# Antibody replacements against a Hyellaceae acyl carrier protein

The surface this antibody Fv covers is a stretch of helices and adjoining loops on an acyl carrier protein from Hyellaceae, where acidic side chains lie among hydrophobic ones. All structures and outcomes here come from computation, and none has been checked by experiment.

Target sequence: MVSETVGNIVSNCLDIEPEHVTPTANLANDLGMDSLSWQELLITLEERFAIQISDEIAGTLVTVQELIERVVLIIQAKNKQSLQLQL

Starting Fv: VH: QVQLQESGPGLVKPSETLSVTCTVSGGSIGFLLVDWGWIRQPPGKGLEWIGSIDGFGKTNYNPSLKSRVTISVDTSKNQFSLKLSSVTAADTAVYYCARIEVTRDRTRKGRGIYYFDHWGQGTLVTVSS VL: DIQMTQSPSTLSASVGDSVTITCRASQSISSYLAWYQQKPGKAPKLLIYKASTLQSGVPSRFSGSGSGTEFTLTISSLQPDDFATYYCQQDYSTPWTFGQGTKLEIK

Numbering is sequential along each chain, not by an antibody scheme. Binder residues carry the prefix VH or VL, and unprefixed residues are the target's.

In the starting model, CDR-H1 lies over D55, A58 and G59, CDR-H2 covers the region from L27 to W38, and CDR-H3 reaches along the helix bearing Q39, I43 and E46. Each variant is compared with the baseline, the best design up to that point.

## VH F56->Y

What does VH F56->Y do in CDR-H2? The variant comes out behind in the prediction. The phenylalanine rests against L27, A28, M33, D34 and W38, whereas the tyrosine version cannot be placed reliably. The added hydroxyl may lack room or a hydrogen-bond partner in this partly hydrophobic patch. The baseline stays.

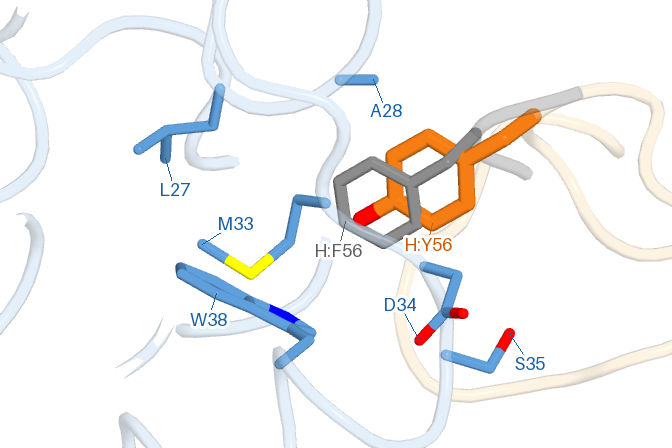
VH F56->Y near L27, A28, M33, D34 and W38, with the old side chain gray, the new one orange and target residues blue. Throughout, dashed lines are the polar contacts of just the one model drawn; the description keeps to bonds found in a majority of the models.

## VH D35->Y

How does VH D35->Y fare in CDR-H1? Predicted affinity falls. The aspartate hydrogen-bonds to S35, and with tyrosine the model settles on no dependable arrangement. A bulky ring is probably a poor substitute for a short polar group here, so aspartate remains.

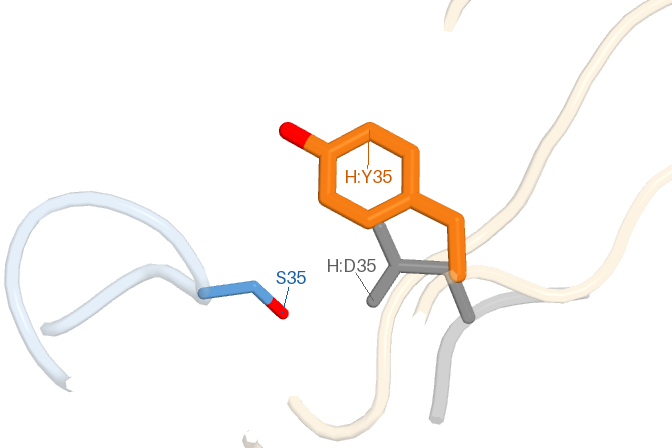
VH D35->Y beside S35.

## VH R111->Q

What follows from VH R111->Q in CDR-H3? The modelled interaction gets stronger, and this variant becomes the baseline. The arginine only grazes L36, and the glutamine has no persistent partner on the target. Elsewhere, VH D54 now nestles against S35. Removing a long, charged side chain may let the loops settle, though the contacts explain little of the gain.

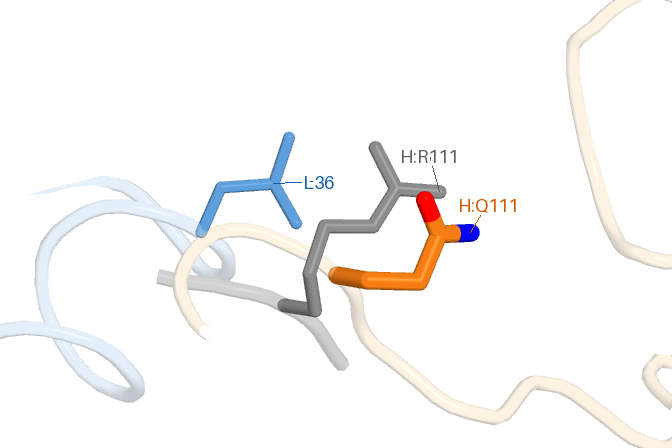
VH R111->Q near L36.

## VH K58->R

Does VH K58->R change the result? Yes, it underperforms in silico by a wide margin. This CDR-H2 lysine lies against D34 and forms a salt bridge with it, while the arginine variant has no trustworthy placement. Both residues are positive, which suggests that the size or geometry of the charged group matters too. Lysine is kept.

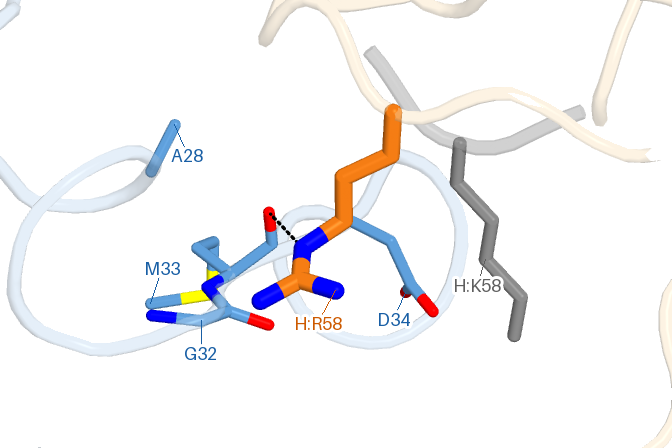
VH K58->R with A28, G32, M33 and D34.

## VH L33->W

What happens with VH L33->W in CDR-H1? Predicted affinity falls sharply. Leucine fits against D55, A58 and G59, but with tryptophan the complex becomes uncertain. The indole is probably too large for a site so close to the target's backbone, and the replacement is dropped.

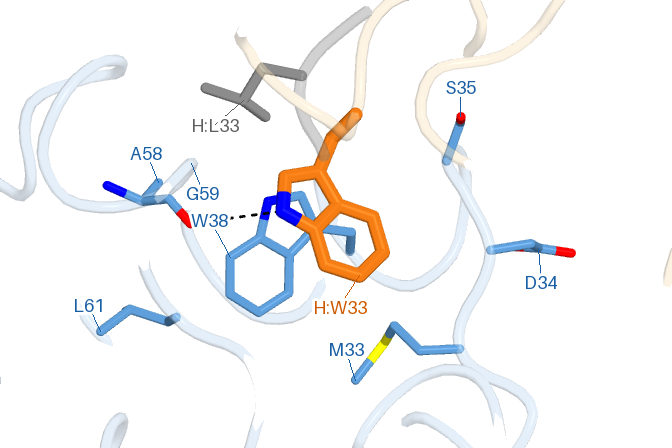
VH L33->W among target residues including W38, A58 and G59.

## VH Y114->R

How does VH Y114->R compare in CDR-H3? It comes out ahead in the prediction and is carried forward. The tyrosine leans on L36, whereas the arginine hydrogen-bonds to S35, already a partner of VH D35 and VH D54. VH F56 loses touch with L27, and VH R104 with Q39. The new bond, perhaps helped by positive charge facing an acidic protein, appears to outweigh those losses.

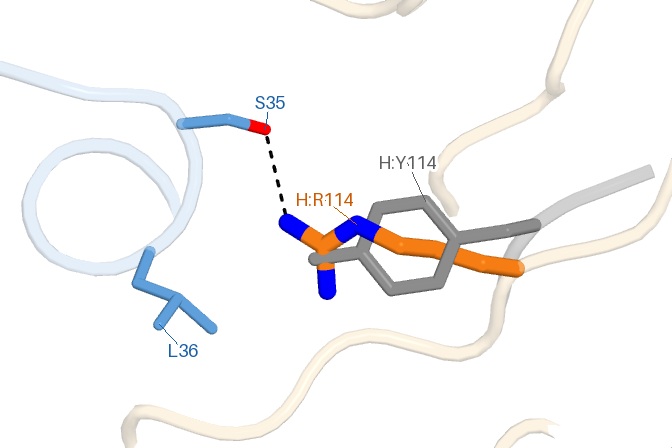
VH Y114->R beside S35 and L36.

## VH L33->G / VL W96->F

What comes of VH L33->G / VL W96->F? The modelled interaction gets much weaker, so neither is kept. Glycine gives up the leucine's contacts with D55, A58 and G59 and merely brushes W38 and Q39. Neither residue at VL 96, in CDR-L3, engages the target consistently.

VH F56 regains L27 and VH R104 regains Q39, but VH F31 leaves T60 and VH R114 loses its bond to S35. The missing leucine is a plausible cause, although this pair cannot separate the replacements.

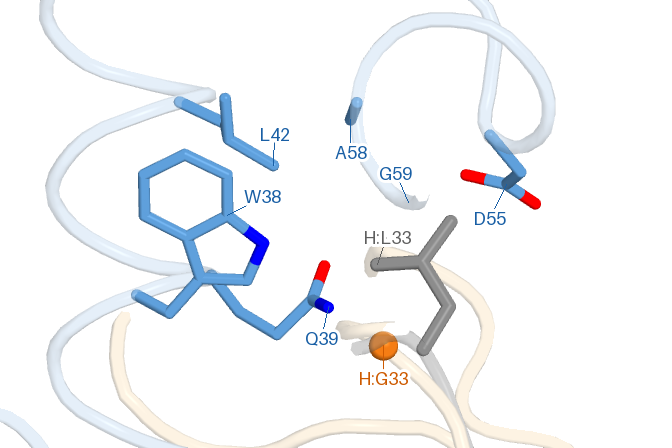
VH L33->G with W38, Q39, L42, D55, A58 and G59.

## VH F31->M / VH G110->I

Where does VH F31->M / VH G110->I leave the design? It ends up far behind in the prediction, and the baseline holds. VH F31 in CDR-H1 covers G59 and T60, while VH G110 in CDR-H3 skims L36 and E40. The variant yields no reliable complex. Losing the flat ring or crowding the loop with a branched side chain could each be responsible.

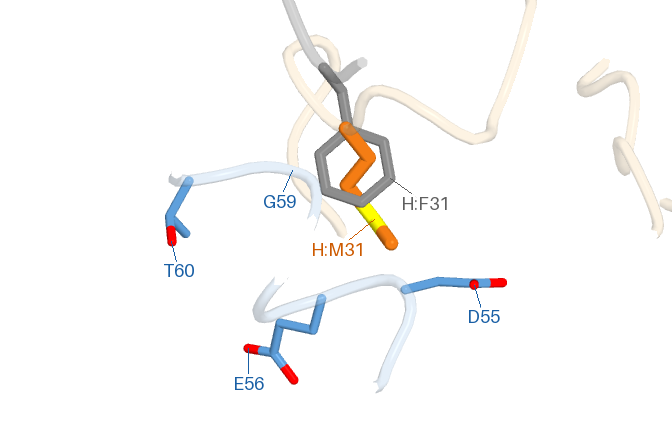
VH F31->M with D55, E56, G59 and T60.

## VH L32->I / VH G110->N

What is the effect of VH L32->I / VH G110->N? Predicted affinity falls steeply, and both are discarded. Isoleucine preserves the leucine's contacts with W38 and G59, but the backbone hydrogen bond to G59 disappears, as does the contact between VH F31 and T60. Asparagine sits against E40 more fully than glycine does, and the backbone of VH K109 gains a hydrogen bond to that of E40.

Isoleucine branches next to the backbone and may disturb the fit of CDR-H1, though the asparagine could share the blame.

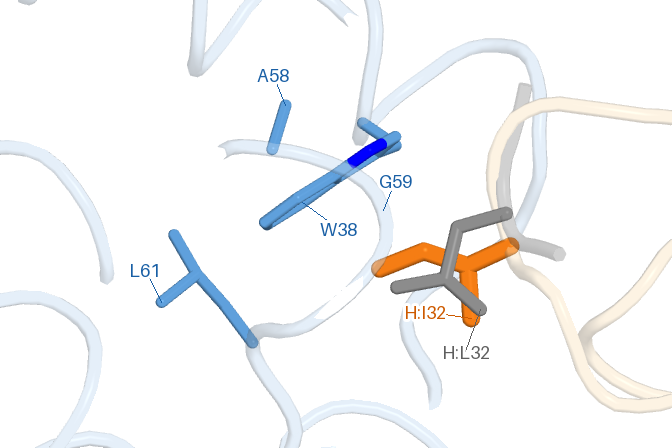
VH L32->I with W38, A58, G59 and L61.

## VH F56->A

How does the design respond to VH F56->A? It underperforms badly in silico. The baseline's ring touches A28, M33, D34, S35 and W38, while alanine makes no lasting contact. The Fv moves on the target: VH F31 trades G59 and T60 for N26, N29 and V62, and VH L32 leaves W38. The ring seems to help locate the whole binder, and it stays.

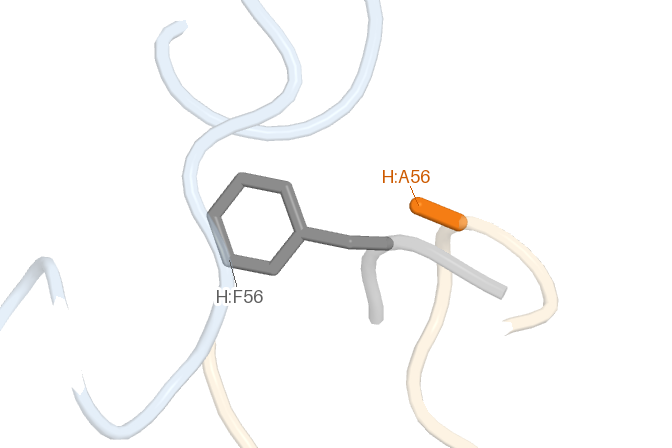
VH F56->A, with the old binder overlaid on the new pose and no target residue near enough to draw.

## VH F56->R / VH D105->F

And VH F56->R / VH D105->F? The modelled interaction weakens greatly, so the pair is set aside. The baseline has its ring in the patch around M33 and W38, and VH D105 in CDR-H3 only glances off I43. The variant cannot be positioned with any certainty. Losing the ring would fit the other results at VH 56, but the part played by the new phenylalanine is unknown.

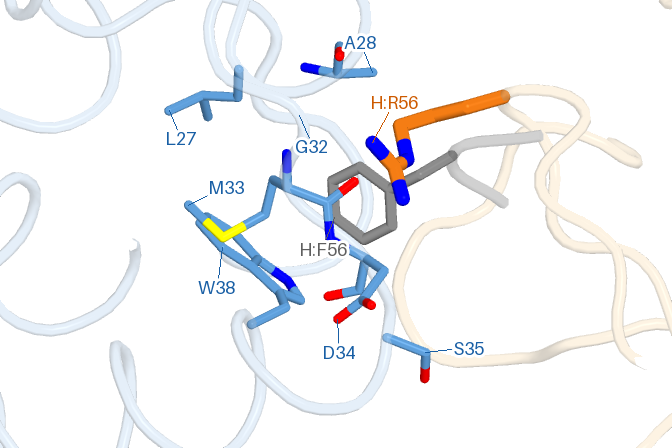
VH F56->R overlaid on the earlier design's pose, near L27, A28, M33, D34 and W38.

## VH L33->G

What does VH L33->G do alone? Predicted affinity falls a long way. With no side chain to meet D55, A58 and G59, the model finds no convincing arrangement. This replacement is therefore enough for a large loss without VL W96->F. Since tryptophan also fares poorly, the site appears to suit a medium-sized hydrophobic residue, and leucine stays.

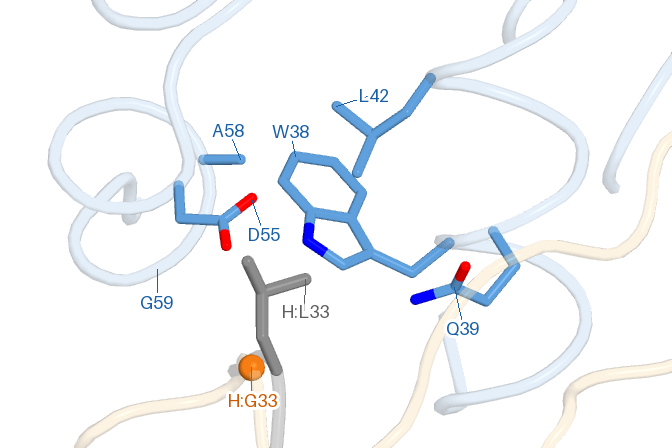
VH L33->G overlaid on the earlier design's pose, near W38, D55, A58 and G59.

## VH F56->M

How does VH F56->M turn out? The variant comes out far behind in the prediction and is not kept. Of the ring's partners, methionine retains only a light touch on A28. The Fv again repositions, with VH F31 moving from G59 and T60 to N26 and N29, VH L33 reaching A28, and VH L32 leaving W38. Hydrophobicity without the ring's shape seems insufficient.

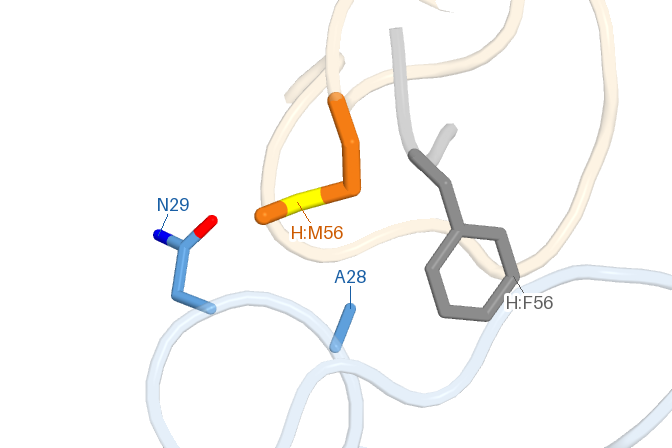
VH F56->M near A28 and N29, with the old binder overlaid on the new pose.

## VH F56->H

What about VH F56->H? It underperforms in silico, so phenylalanine remains. Histidine lies against G32 and D34 and hydrogen-bonds to the backbone of M33, but gives up A28, S35 and W38. The Fv moves, and CDR-H1 swaps partners much as it does with methionine. Histidine and tyrosine cost less than alanine or methionine, which suggests that the site prefers an aromatic ring, ideally a nonpolar one.

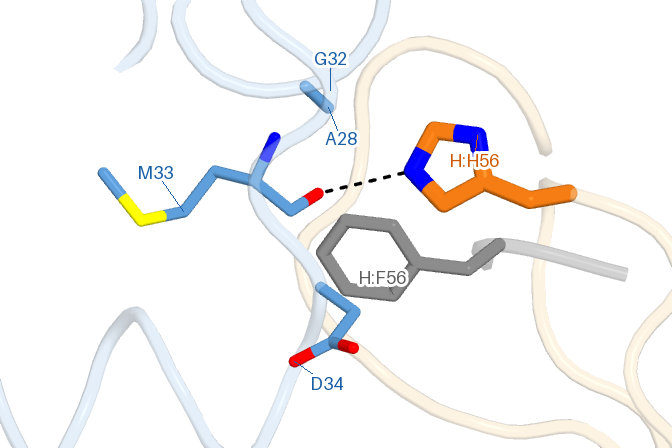
VH F56->H near A28, G32, M33 and D34, with the old binder overlaid on the new pose.

## VH F31->L

What results from VH F31->L? The modelled interaction becomes far weaker, and the baseline is unchanged. Phenylalanine spreads over G59 and T60, while the leucine variant has no well-defined position on the target. Glycine leaves the backbone exposed, and a flat ring probably covers it better than an aliphatic chain, consistent with the earlier pair containing methionine.

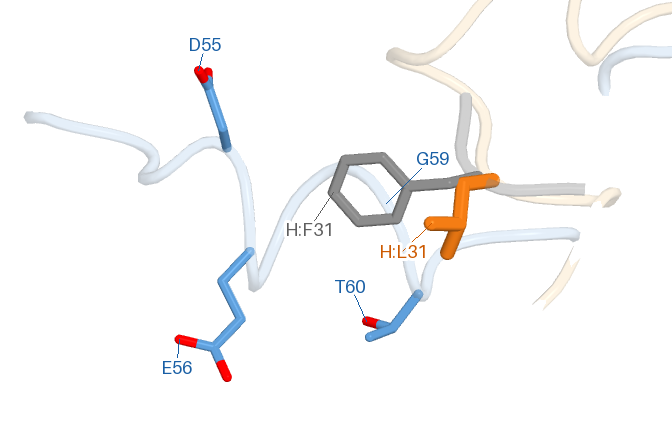
VH F31->L with D55, E56, G59 and T60.

## VH D54->N / VH K109->R

How does VH D54->N / VH K109->R perform? Predicted affinity falls heavily, and the pair is dropped. In CDR-H2, the aspartate sits against S35 and hydrogen-bonds to its backbone, whereas asparagine just brushes D34. In CDR-H3, arginine keeps the lysine's contact with I43 and salt bridge to E47, adding a salt bridge to E40 and a hydrogen bond to T44.

CDR-H1 rearranges too. VH L32 gains L27 and A28 but loses G59, backbone bond included, while VH L33 gains W38 and VH F31 loses T60. The broken hold on S35 is the likelier cause, though the replacements are not tested singly.

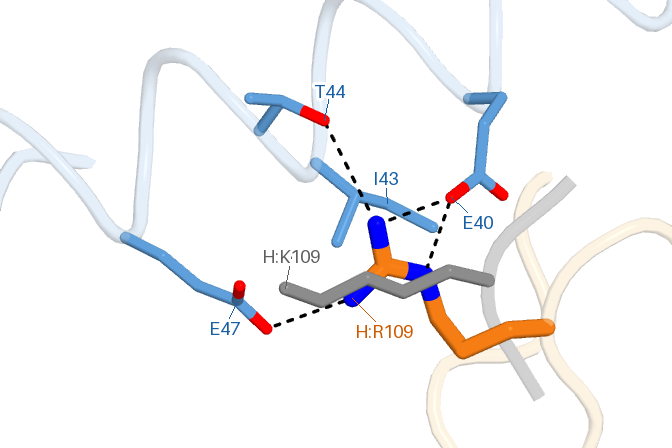
VH K109->R with E40, I43, T44 and E47.

## VH G55->A / VH K109->R

What does VH G55->A / VH K109->R bring? This variant outperforms the baseline in silico and replaces it. In CDR-H2, alanine lightly touches A28, where glycine has no regular partner, and both VH L32 and VH F56 gain contact with L27. Arginine again keeps I43 and E47 while adding a salt bridge to E40 and a hydrogen bond to T44, and it also lies against E40.

Its broad guanidinium group plausibly suits this cluster of acidic and polar residues, but the credit cannot be divided between the replacements. The result does strengthen the suspicion that VH D54->N causes the previous loss.

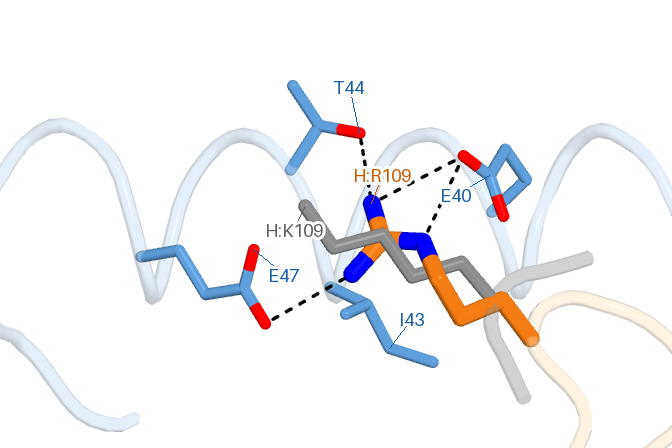
VH K109->R beside E40, I43, T44 and E47.

## The resulting design

The best design combines VH G55->A / VH K109->R / VH R111->Q / VH Y114->R, with VL unchanged. It comes out far ahead of the start in the prediction, and its interface is modelled with confidence.

Final Fv: VH: QVQLQESGPGLVKPSETLSVTCTVSGGSIGFLLVDWGWIRQPPGKGLEWIGSIDAFGKTNYNPSLKSRVTISVDTSKNQFSLKLSSVTAADTAVYYCARIEVTRDRTRRGQGIRYFDHWGQGTLVTVSS VL: DIQMTQSPSTLSASVGDSVTITCRASQSISSYLAWYQQKPGKAPKLLIYKASTLQSGVPSRFSGSGSGTEFTLTISSLQPDDFATYYCQQDYSTPWTFGQGTKLEIK

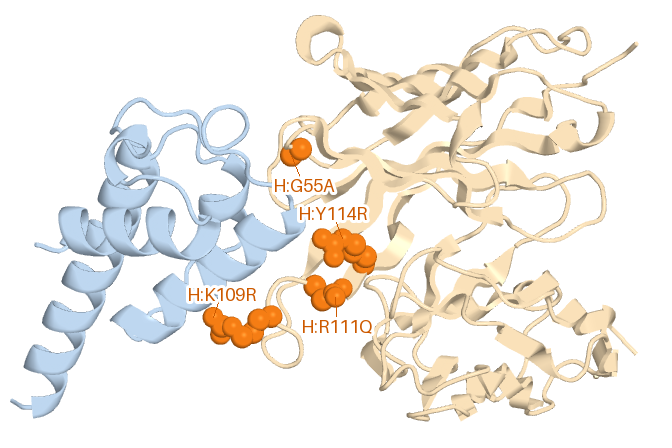
The whole final complex, with the target pale blue, the binder pale orange and side chains that differ from the start as orange spheres.

## What this target wants from a binder

The predictions favor closely fitted hydrophobic side chains in CDR-H1 and CDR-H2: VH F56 in the patch around L27, M33 and W38, VH F31 over G59 and T60, and VH L33 against D55, A58 and G59. VH L32 adds a backbone hydrogen bond to G59.

Around D34 and S35, they favor specific polar partners. VH K58 pairs with D34, while VH D35, VH D54 and VH R114 hydrogen-bond to S35. The acidic surface beyond appears to suit long, positive side chains from CDR-H3, with VH R104 reaching E46 and D55, VH R106 reaching E46, and VH R109 reaching E40 and E47. VH R104 and VH R106 are never varied, so their importance rests on contacts alone. The same goes for the possible repulsion between VH E101 and D55.

The predictions argue against replacing the phenylalanines at VH 31 and VH 56, putting a very large or very small residue at VH 33, or adding a bulky ring at VH 35. Chemical similarity is no safeguard, as VH K58->R shows. The modelled gains come instead from positions that start with little or modest contact, while the tightly fitted residues stay in place.